Biochemist: The target is a bacterial Rieske domain-containing protein: MAGFVPVLTTPELGPGEMREVHAHGRDLLLVNVGQTYYALDARCPDDGTNLAREGRLTGTVLLCPRDDSAFEVRTGERLAPAGRPPLGRYAIRVEENTIAVGPRLS

The starting binder is a nanobody, numbered sequentially along its chain: EVQLVESGGGLVQAGESLRLSCAASGSLSNILLVGWYRQPPGKQREGVAAILRSGSTLYAESVKGRFAISKANAKNTVYLQMNSLRPEDTAVYYCKVVRRRSDYWGQGTQVTVSS

In silico complex, binder last:
């Protein structure tokens, strides 16, 4: 599909797992929650921490271990601290076990 | 290193309340999140409520306004007050501590809500 870049296959990303991928000239975080896939910016907007390497995923909450940042992975919404930028969220398609990342949604 | 013991589960009727407790011991530094998760019958474990390192609280949408998480730091204990219980709240409830490089779970306590 135009605008969608294949990045992983479904066996490569099991439930509760996350991986750093590169698409659209960006480092992105791919997350599997409940067999639904989400793509987010891989870097914390506050301090540049690579959340794919250092982040802690618990349920749908992605935690930055270097500060108090927490994000809802299904939406990219910042959960803490208030008043700071969210993570960018990107479109996902899965076709024949291929996970592809599309344009930024928010 | 970290041990978590849940208590307070049981069988109640819809509309009643329960209070769960999670006593923590061991190496309690560098905690990013302390929270409650639940596993309903035949379903995946899901987040219920959490306290972040900053003191901010998070709640699943399905429990907002009915459940309240709190902690007593002097007792190293985290509580989940569960009000207006519904049959769909039936689950094994687990306490979880998330540290920078490790997670710890309690053994779970059963909550059963009958209609």

How does it sit?

Structural biologist: All the structures and binding effects here are computed, not measured. CDR3 runs along the target strand carrying Arg56 and Thr58. The binder's Asp103 forms a salt bridge with that arginine, while its Lys96 and framework Tyr37 hydrogen-bond to the threonine. CDR1 leucines cover target Leu63 and Pro65, and CDR2 reaches target Asp68 and Leu79. This design begins as the current lead.

Biochemist: Would a mutant with L58S and R99M be preferred over it?

Structural biologist: No, the current lead is predicted to bind better. In CDR2, Leu58 rests against target Val61 and Leu79; serine trades that nonpolar contact for a hydrogen bond to target Glu72, and the pose shifts. Met99 keeps CDR3's backbone bond to target Arg56, so I suspect the lost leucine.

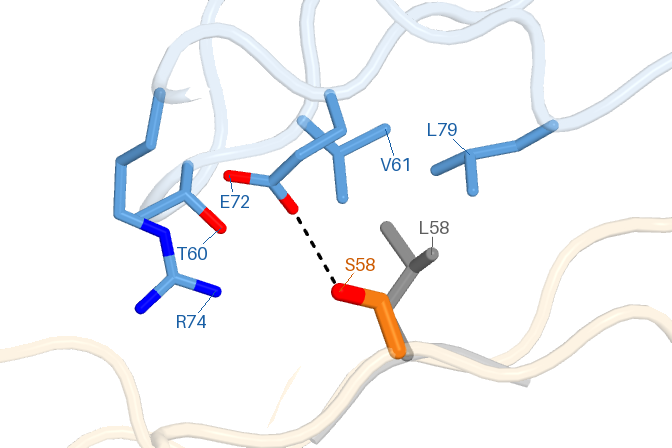
L58S near target Val61, Glu72 and Leu79, with the old binder overlaid on the new pose, the old side chain gray, the new orange and target residues blue. Throughout, dashed lines are the polar contacts of just the one model drawn; the discussion ignores those that don't recur across predictions.

Biochemist: Is the L58I, R101E mutant predicted to bind more strongly?

Structural biologist: No, it appears comparable, so neither replacement is kept. Isoleucine loses target Val61 but retains Leu79, perhaps enough nonpolar cover. CDR3 position 101 only grazes target Arg56 with either charge.

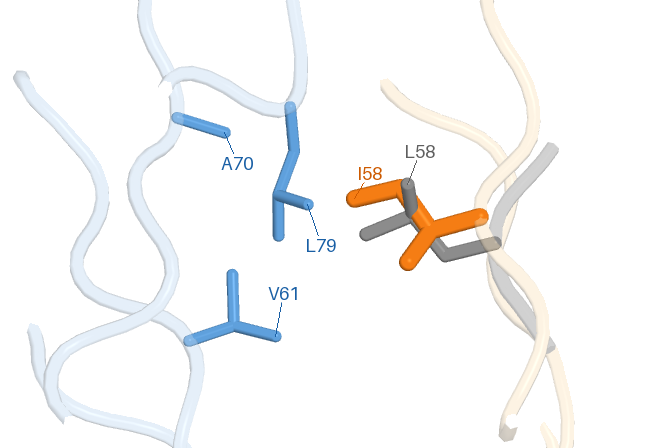
L58I beside target Val61, Ala70 and Leu79.

Biochemist: Does L32Q with S54T gain or lose affinity?

Structural biologist: It loses a great deal of predicted affinity and has no reliable pose. Leu32 in CDR1 lies against target Arg56 and Pro65, and Ser54 in CDR2 against target Asp68. Polar glutamine may cover the proline poorly, though the replacements aren't separated.

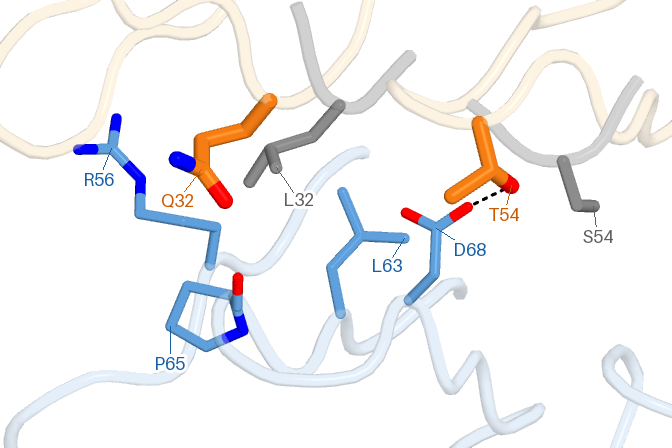
L32Q and S54T with target Arg56, Leu63, Pro65 and Asp68.

Biochemist: How does I31V with R100I stack up against the current lead?

Structural biologist: Ahead in the prediction, so it becomes the current lead. CDR1 position 31 has no steady contact either way. In CDR3, Arg100 forms a salt bridge with target Glu54 and touches Pro65, but sits near the target's positive Arg66. Isoleucine keeps only the backbone bond to target Arg56. Relieved repulsion might contribute, but the contacts don't establish that.

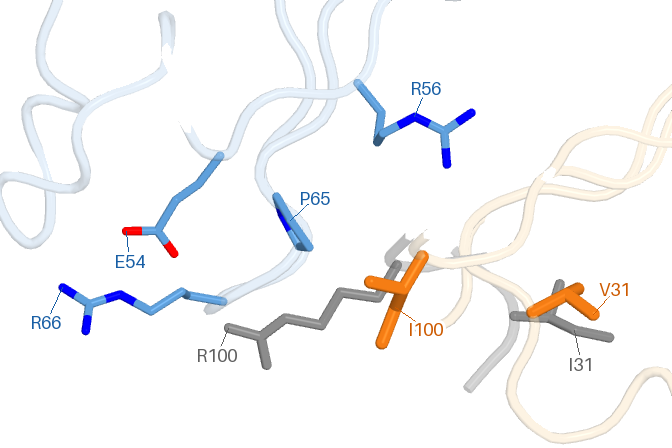
R100I and I31V with target Glu54, Arg56, Pro65 and Arg66.

Biochemist: Your verdict on R53I with D103R: tighter, looser or the same?

Structural biologist: Far looser, computationally, with no dependable placement. The current lead has salt bridges from CDR2's Arg53 to target Asp68 and from Asp103 to target Arg56. These replacements remove that pairing and would set arginine against arginine, a likely explanation.

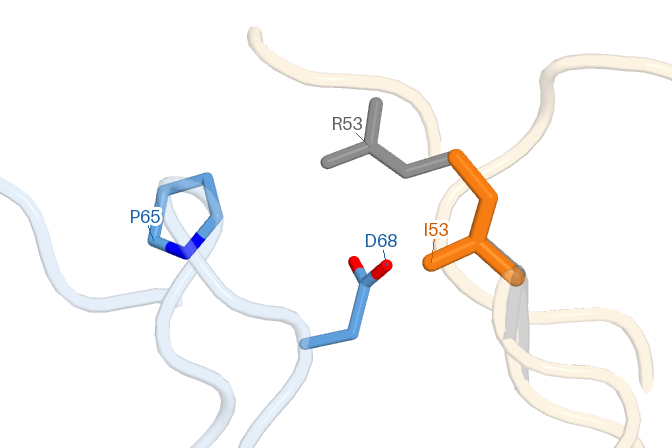
R53I overlaid on the earlier pose, near target Pro65 and Asp68.

Biochemist: If we make L52F and I100L, do we lose affinity?

Structural biologist: Yes, predicted affinity falls sharply. In CDR2, Leu52 only skims the target, whereas phenylalanine lies against its Leu63, Ala70 and Ala80. Leu100 adds contact with target Pro65, while the binder's Tyr37 loses its bond to target Thr58. The contacts don't explain so large a drop.

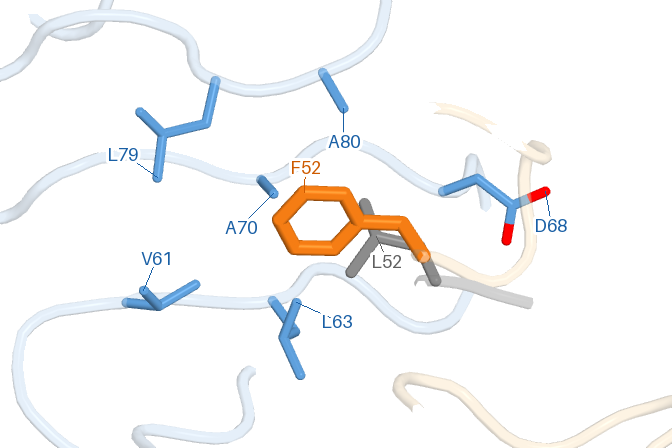
L52F among target Leu63, Ala70, Leu79 and Ala80.

Biochemist: Would L32Y with V98K be preferred?

Structural biologist: No, the current lead is predicted to bind far better, and the mutant's pose is uncertain. Tyrosine may crowd Leu32's place by target Pro65. Lysine replaces CDR3's Val98, which touches target Thr58, and would bring positive charge near target Arg56.

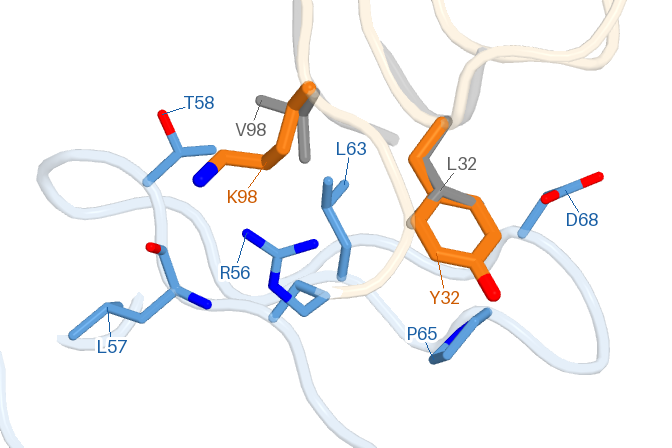
L32Y and V98K overlaid on the earlier pose, near target Arg56, Thr58 and Pro65.

Biochemist: Is S56T with I100K expected to bind more strongly?

Structural biologist: No, it appears comparable, and the current lead stays. In CDR2, Thr56 only brushes target Leu79 and Ala80, much as serine brushes Ala80. Lys100 keeps the backbone bond to target Arg56 and touches Pro65. Positive charge seems tolerable there, weakening the simple repulsion explanation.

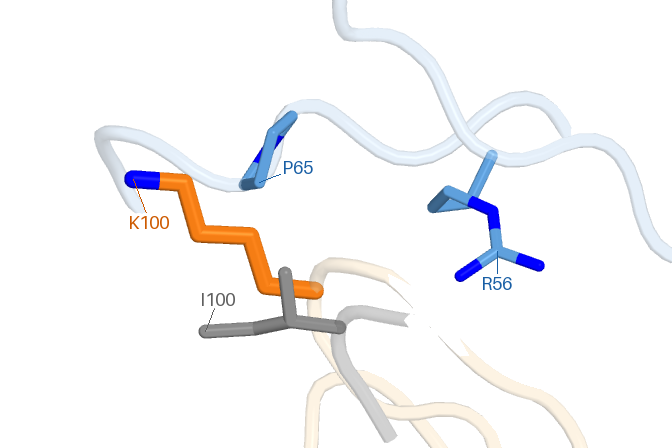
I100K beside target Arg56 and Pro65.

Biochemist: Does V98W with R101D gain or lose?

Structural biologist: It loses heavily in the prediction, with no convincing pose. Position 101 has little contact to lose, so I suspect tryptophan is too bulky for valine's place against target Thr58.

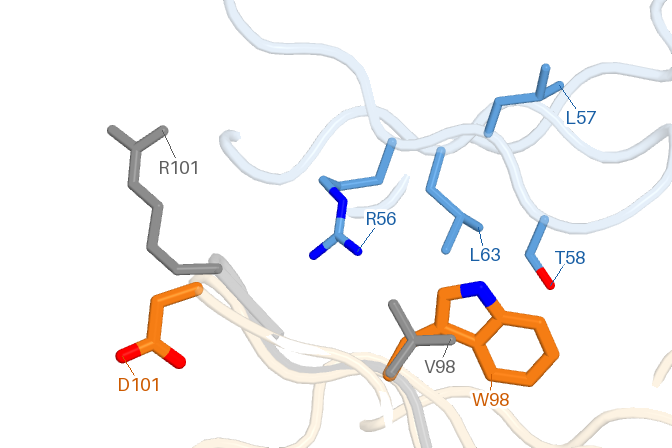
V98W and R101D overlaid on the earlier pose, near target Arg56, Thr58 and Leu63.

Biochemist: How does R101E with S102V compare?

Structural biologist: It is predicted to fall behind. Both CDR3 positions only graze target Arg56, before and after. R101E appears in an earlier, level mutant, which casts suspicion on Val102, but the contacts offer no clear cause.

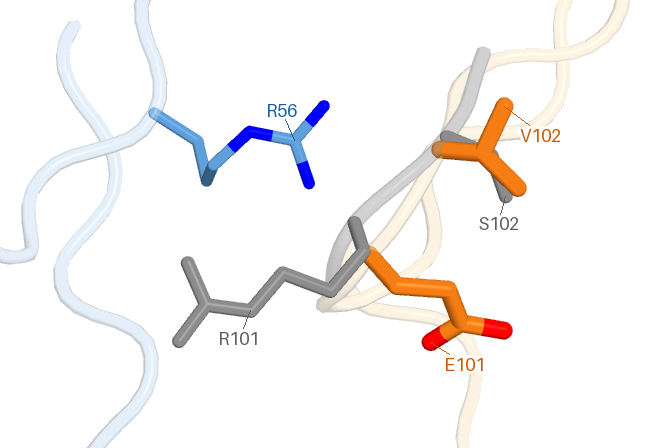
R101E and S102V near target Arg56.

Biochemist: Tighter, looser or the same for S56D with R101Y?

Structural biologist: Tighter, as modelled, and both join the current lead. Asp56 settles against target Ala80, which serine hardly reaches. Tyr101 remains peripheral but removes a positive charge near target Arg56. Either could contribute.

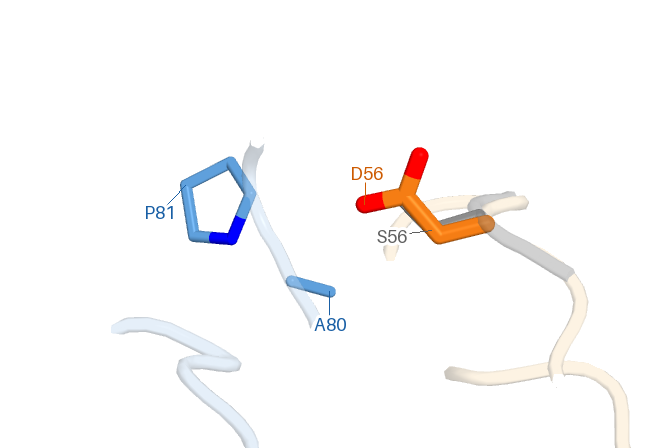
S56D beside target Ala80 and Pro81.

Biochemist: Do D56L and K96N cost affinity?

Structural biologist: Yes, predicted affinity drops steeply, and no pose is trustworthy. Leucine replaces the aspartate against target Ala80, and asparagine may be too short to preserve the hydrogen bond from CDR3's Lys96 to target Thr58.

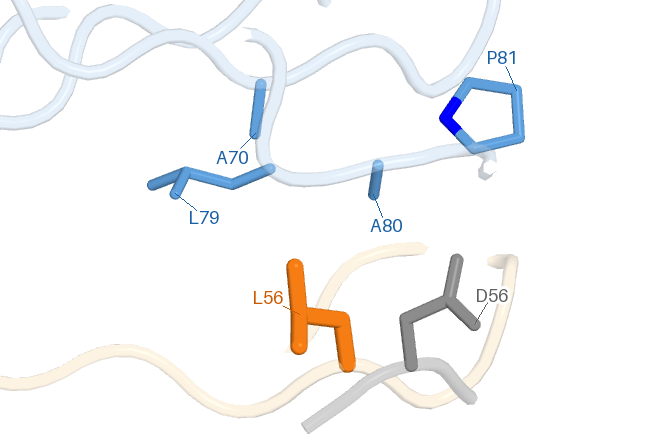
D56L near target Ala70, Leu79, Ala80 and Pro81.

Biochemist: Would L32Y with S102W be preferred?

Structural biologist: No, the current lead is strongly favored in the prediction, and the mutant can't be placed reliably. Large rings replace the leucine against target Pro65 and the small serine near target Arg56. Crowding is plausible at either site.

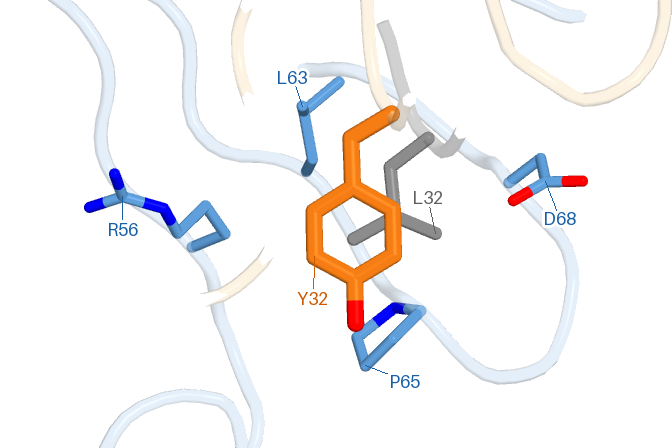
L32Y near target Arg56, Leu63, Pro65 and Asp68.

Biochemist: Is L52F with R99D predicted to bind more strongly?

Structural biologist: Yes, it appears stronger and becomes the current lead. Phe52 spans target Leu63, Ala70, Leu79 and Ala80, a nonpolar patch that leucine scarcely reaches. Asp99 keeps the backbone bond to target Arg56, and its charge may suit that neighbor. The binder's Asp56 gains a hydrogen bond to target Ala82's backbone, although its Tyr37 loses target Thr58. Since L52F also appears in a much weaker mutant, the ring can't take sole credit.

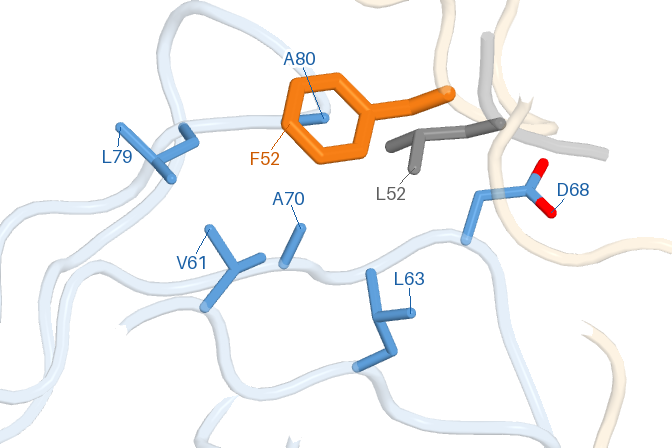
L52F with target Val61, Leu63, Ala70, Leu79 and Ala80.

Biochemist: Does K96T with Y101D gain or lose?

Structural biologist: It loses predicted affinity. Position 101 stays marginal, but threonine lacks lysine's reach and drops the hydrogen bond to target Thr58. The binder's Asp103 also loses its bond to that threonine, and its Ser102 a backbone bond to target Arg56. Lys96 may help organize this stretch.

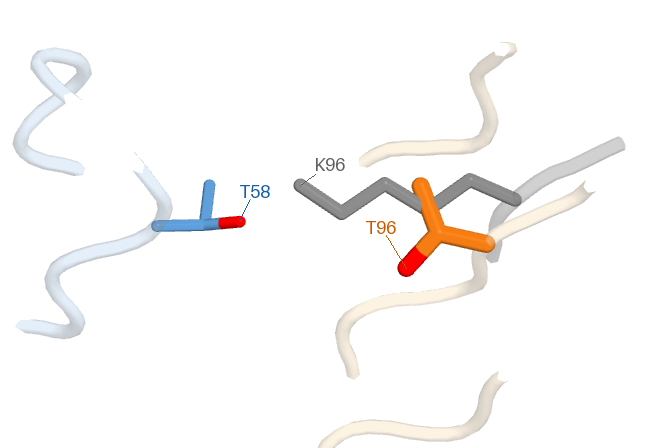
K96T beside target Thr58.

Biochemist: How does S54T with Y101V stack up?

Structural biologist: Roughly level in the prediction, so the current lead stands. Thr54 retains serine's contact with target Pro81 and adds Asp68, while Val101, like tyrosine, hardly meets target Arg56. Tolerance of S54T here points toward L32Q in their earlier pairing, though the background differs.

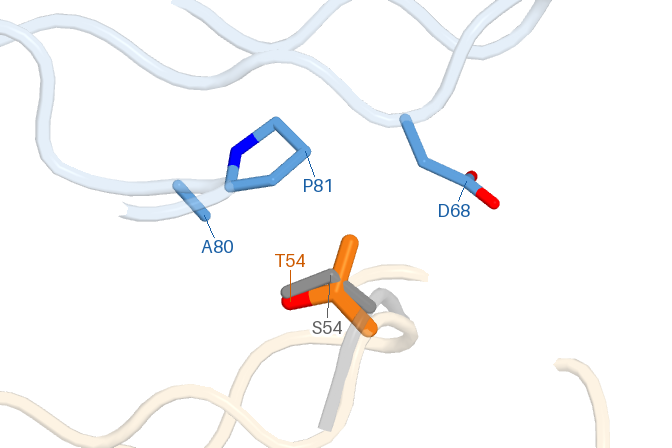
S54T with target Asp68, Ala80 and Pro81.

Biochemist: Your verdict on V98Q with D103N?

Structural biologist: Much looser by prediction, with no settled pose. Val98 now nestles against target Arg56, Thr58 and Leu63, where glutamine would be longer and polar. Asparagine resembles Asp103 in shape but lacks the charge for its salt bridge to target Arg56. Both could hurt.

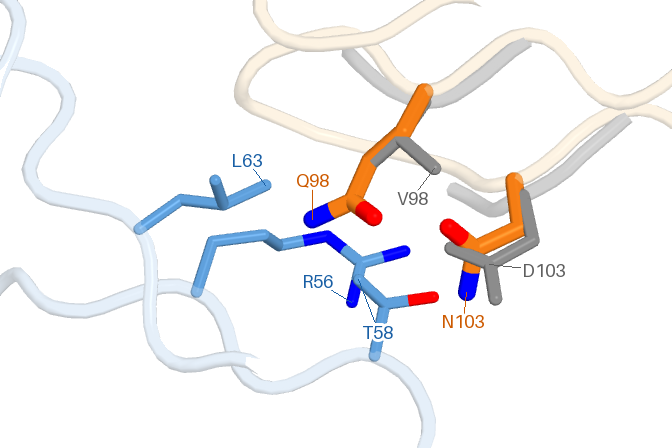
V98Q and D103N overlaid on the earlier pose, near target Arg56, Thr58 and Leu63.

Biochemist: Do we lose affinity with R53Y and D103L?

Structural biologist: Yes, the computed loss is large and the pose unresolved. Arg53 bonds to target Pro65's backbone and pairs with target Asp68; Asp103 engages target Arg56 and Thr58. Neither tyrosine nor leucine can supply the matching charge, which probably matters.

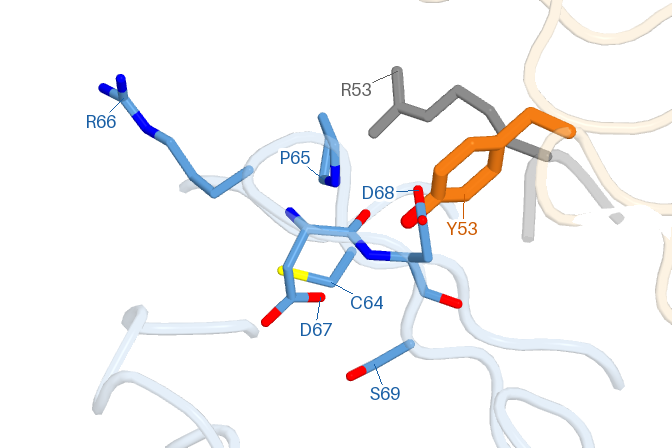
R53Y overlaid on the earlier pose, beside target Pro65, Arg66, Asp67 and Asp68.

Biochemist: Would D56M with I100E be preferred?

Structural biologist: No, the current lead is predicted to bind far better, and the mutant finds no credible pose. Methionine would likely give up Asp56's hydrogen bond to target Ala82's backbone, while glutamate replaces the isoleucine against target Pro65, bringing negative charge toward target Glu54. Their shares can't be separated.

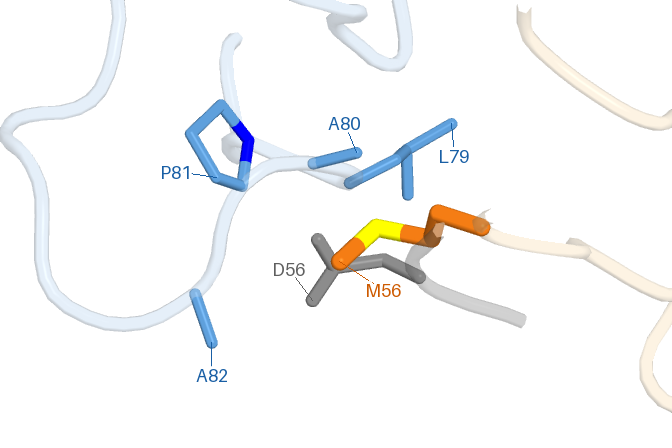
D56M beside target Leu79, Ala80, Pro81 and Ala82.

Biochemist: Which design comes out best overall?

Structural biologist: The one carrying I31V, L52F, S56D, R99D, R100I and R101Y. It is predicted to bind far better than the start, with a confidently modelled interface. Its sequence is: EVQLVESGGGLVQAGESLRLSCAASGSLSNVLLVGWYRQPPGKQREGVAAIFRSGDTLYAESVKGRFAISKANAKNTVYLQMNSLRPEDTAVYYCKVVDIYSDYWGQGTQVTVSS

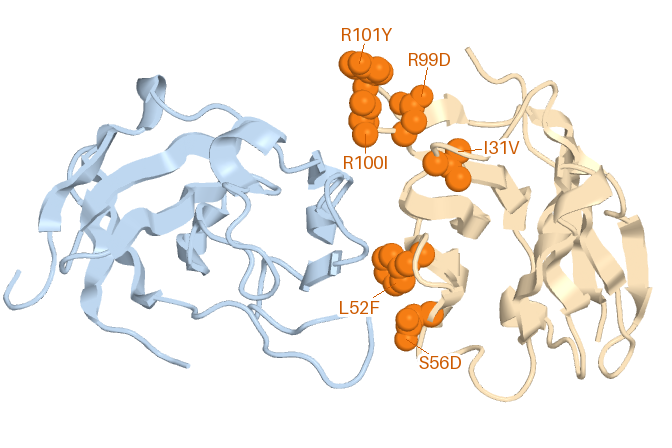
The final complex, target pale blue and binder pale orange, with side chains that differ from the start as orange spheres.

Biochemist: What does this target want from a binder?

Structural biologist: The predictions favor complementary charges: binder Asp103 against target Arg56, and binder Arg53 against target Asp68. They favor the long Lys96 reaching target Thr58, with CDR3 backbone bonds to target Arg56 alongside.

Over target Leu63 and Pro65, they favor modest nonpolar side chains, the binder's Leu32, Leu33 and Val98. Toward target Leu79 through Ala82, they favor leucine or isoleucine at binder position 58, aspartate at 56 and, in the final combination, Phe52 with Asp99. Binder position 101 looks permissive, 54 accepts serine or threonine, and 100 accepts isoleucine or lysine.

Because the replacements come in pairs, individual assignments remain inferences. Still, the predictions argue against removing the salt bridges, shortening Lys96, putting bulky or polar residues at 32 or 98, enlarging Ser102, or making 56 hydrophobic.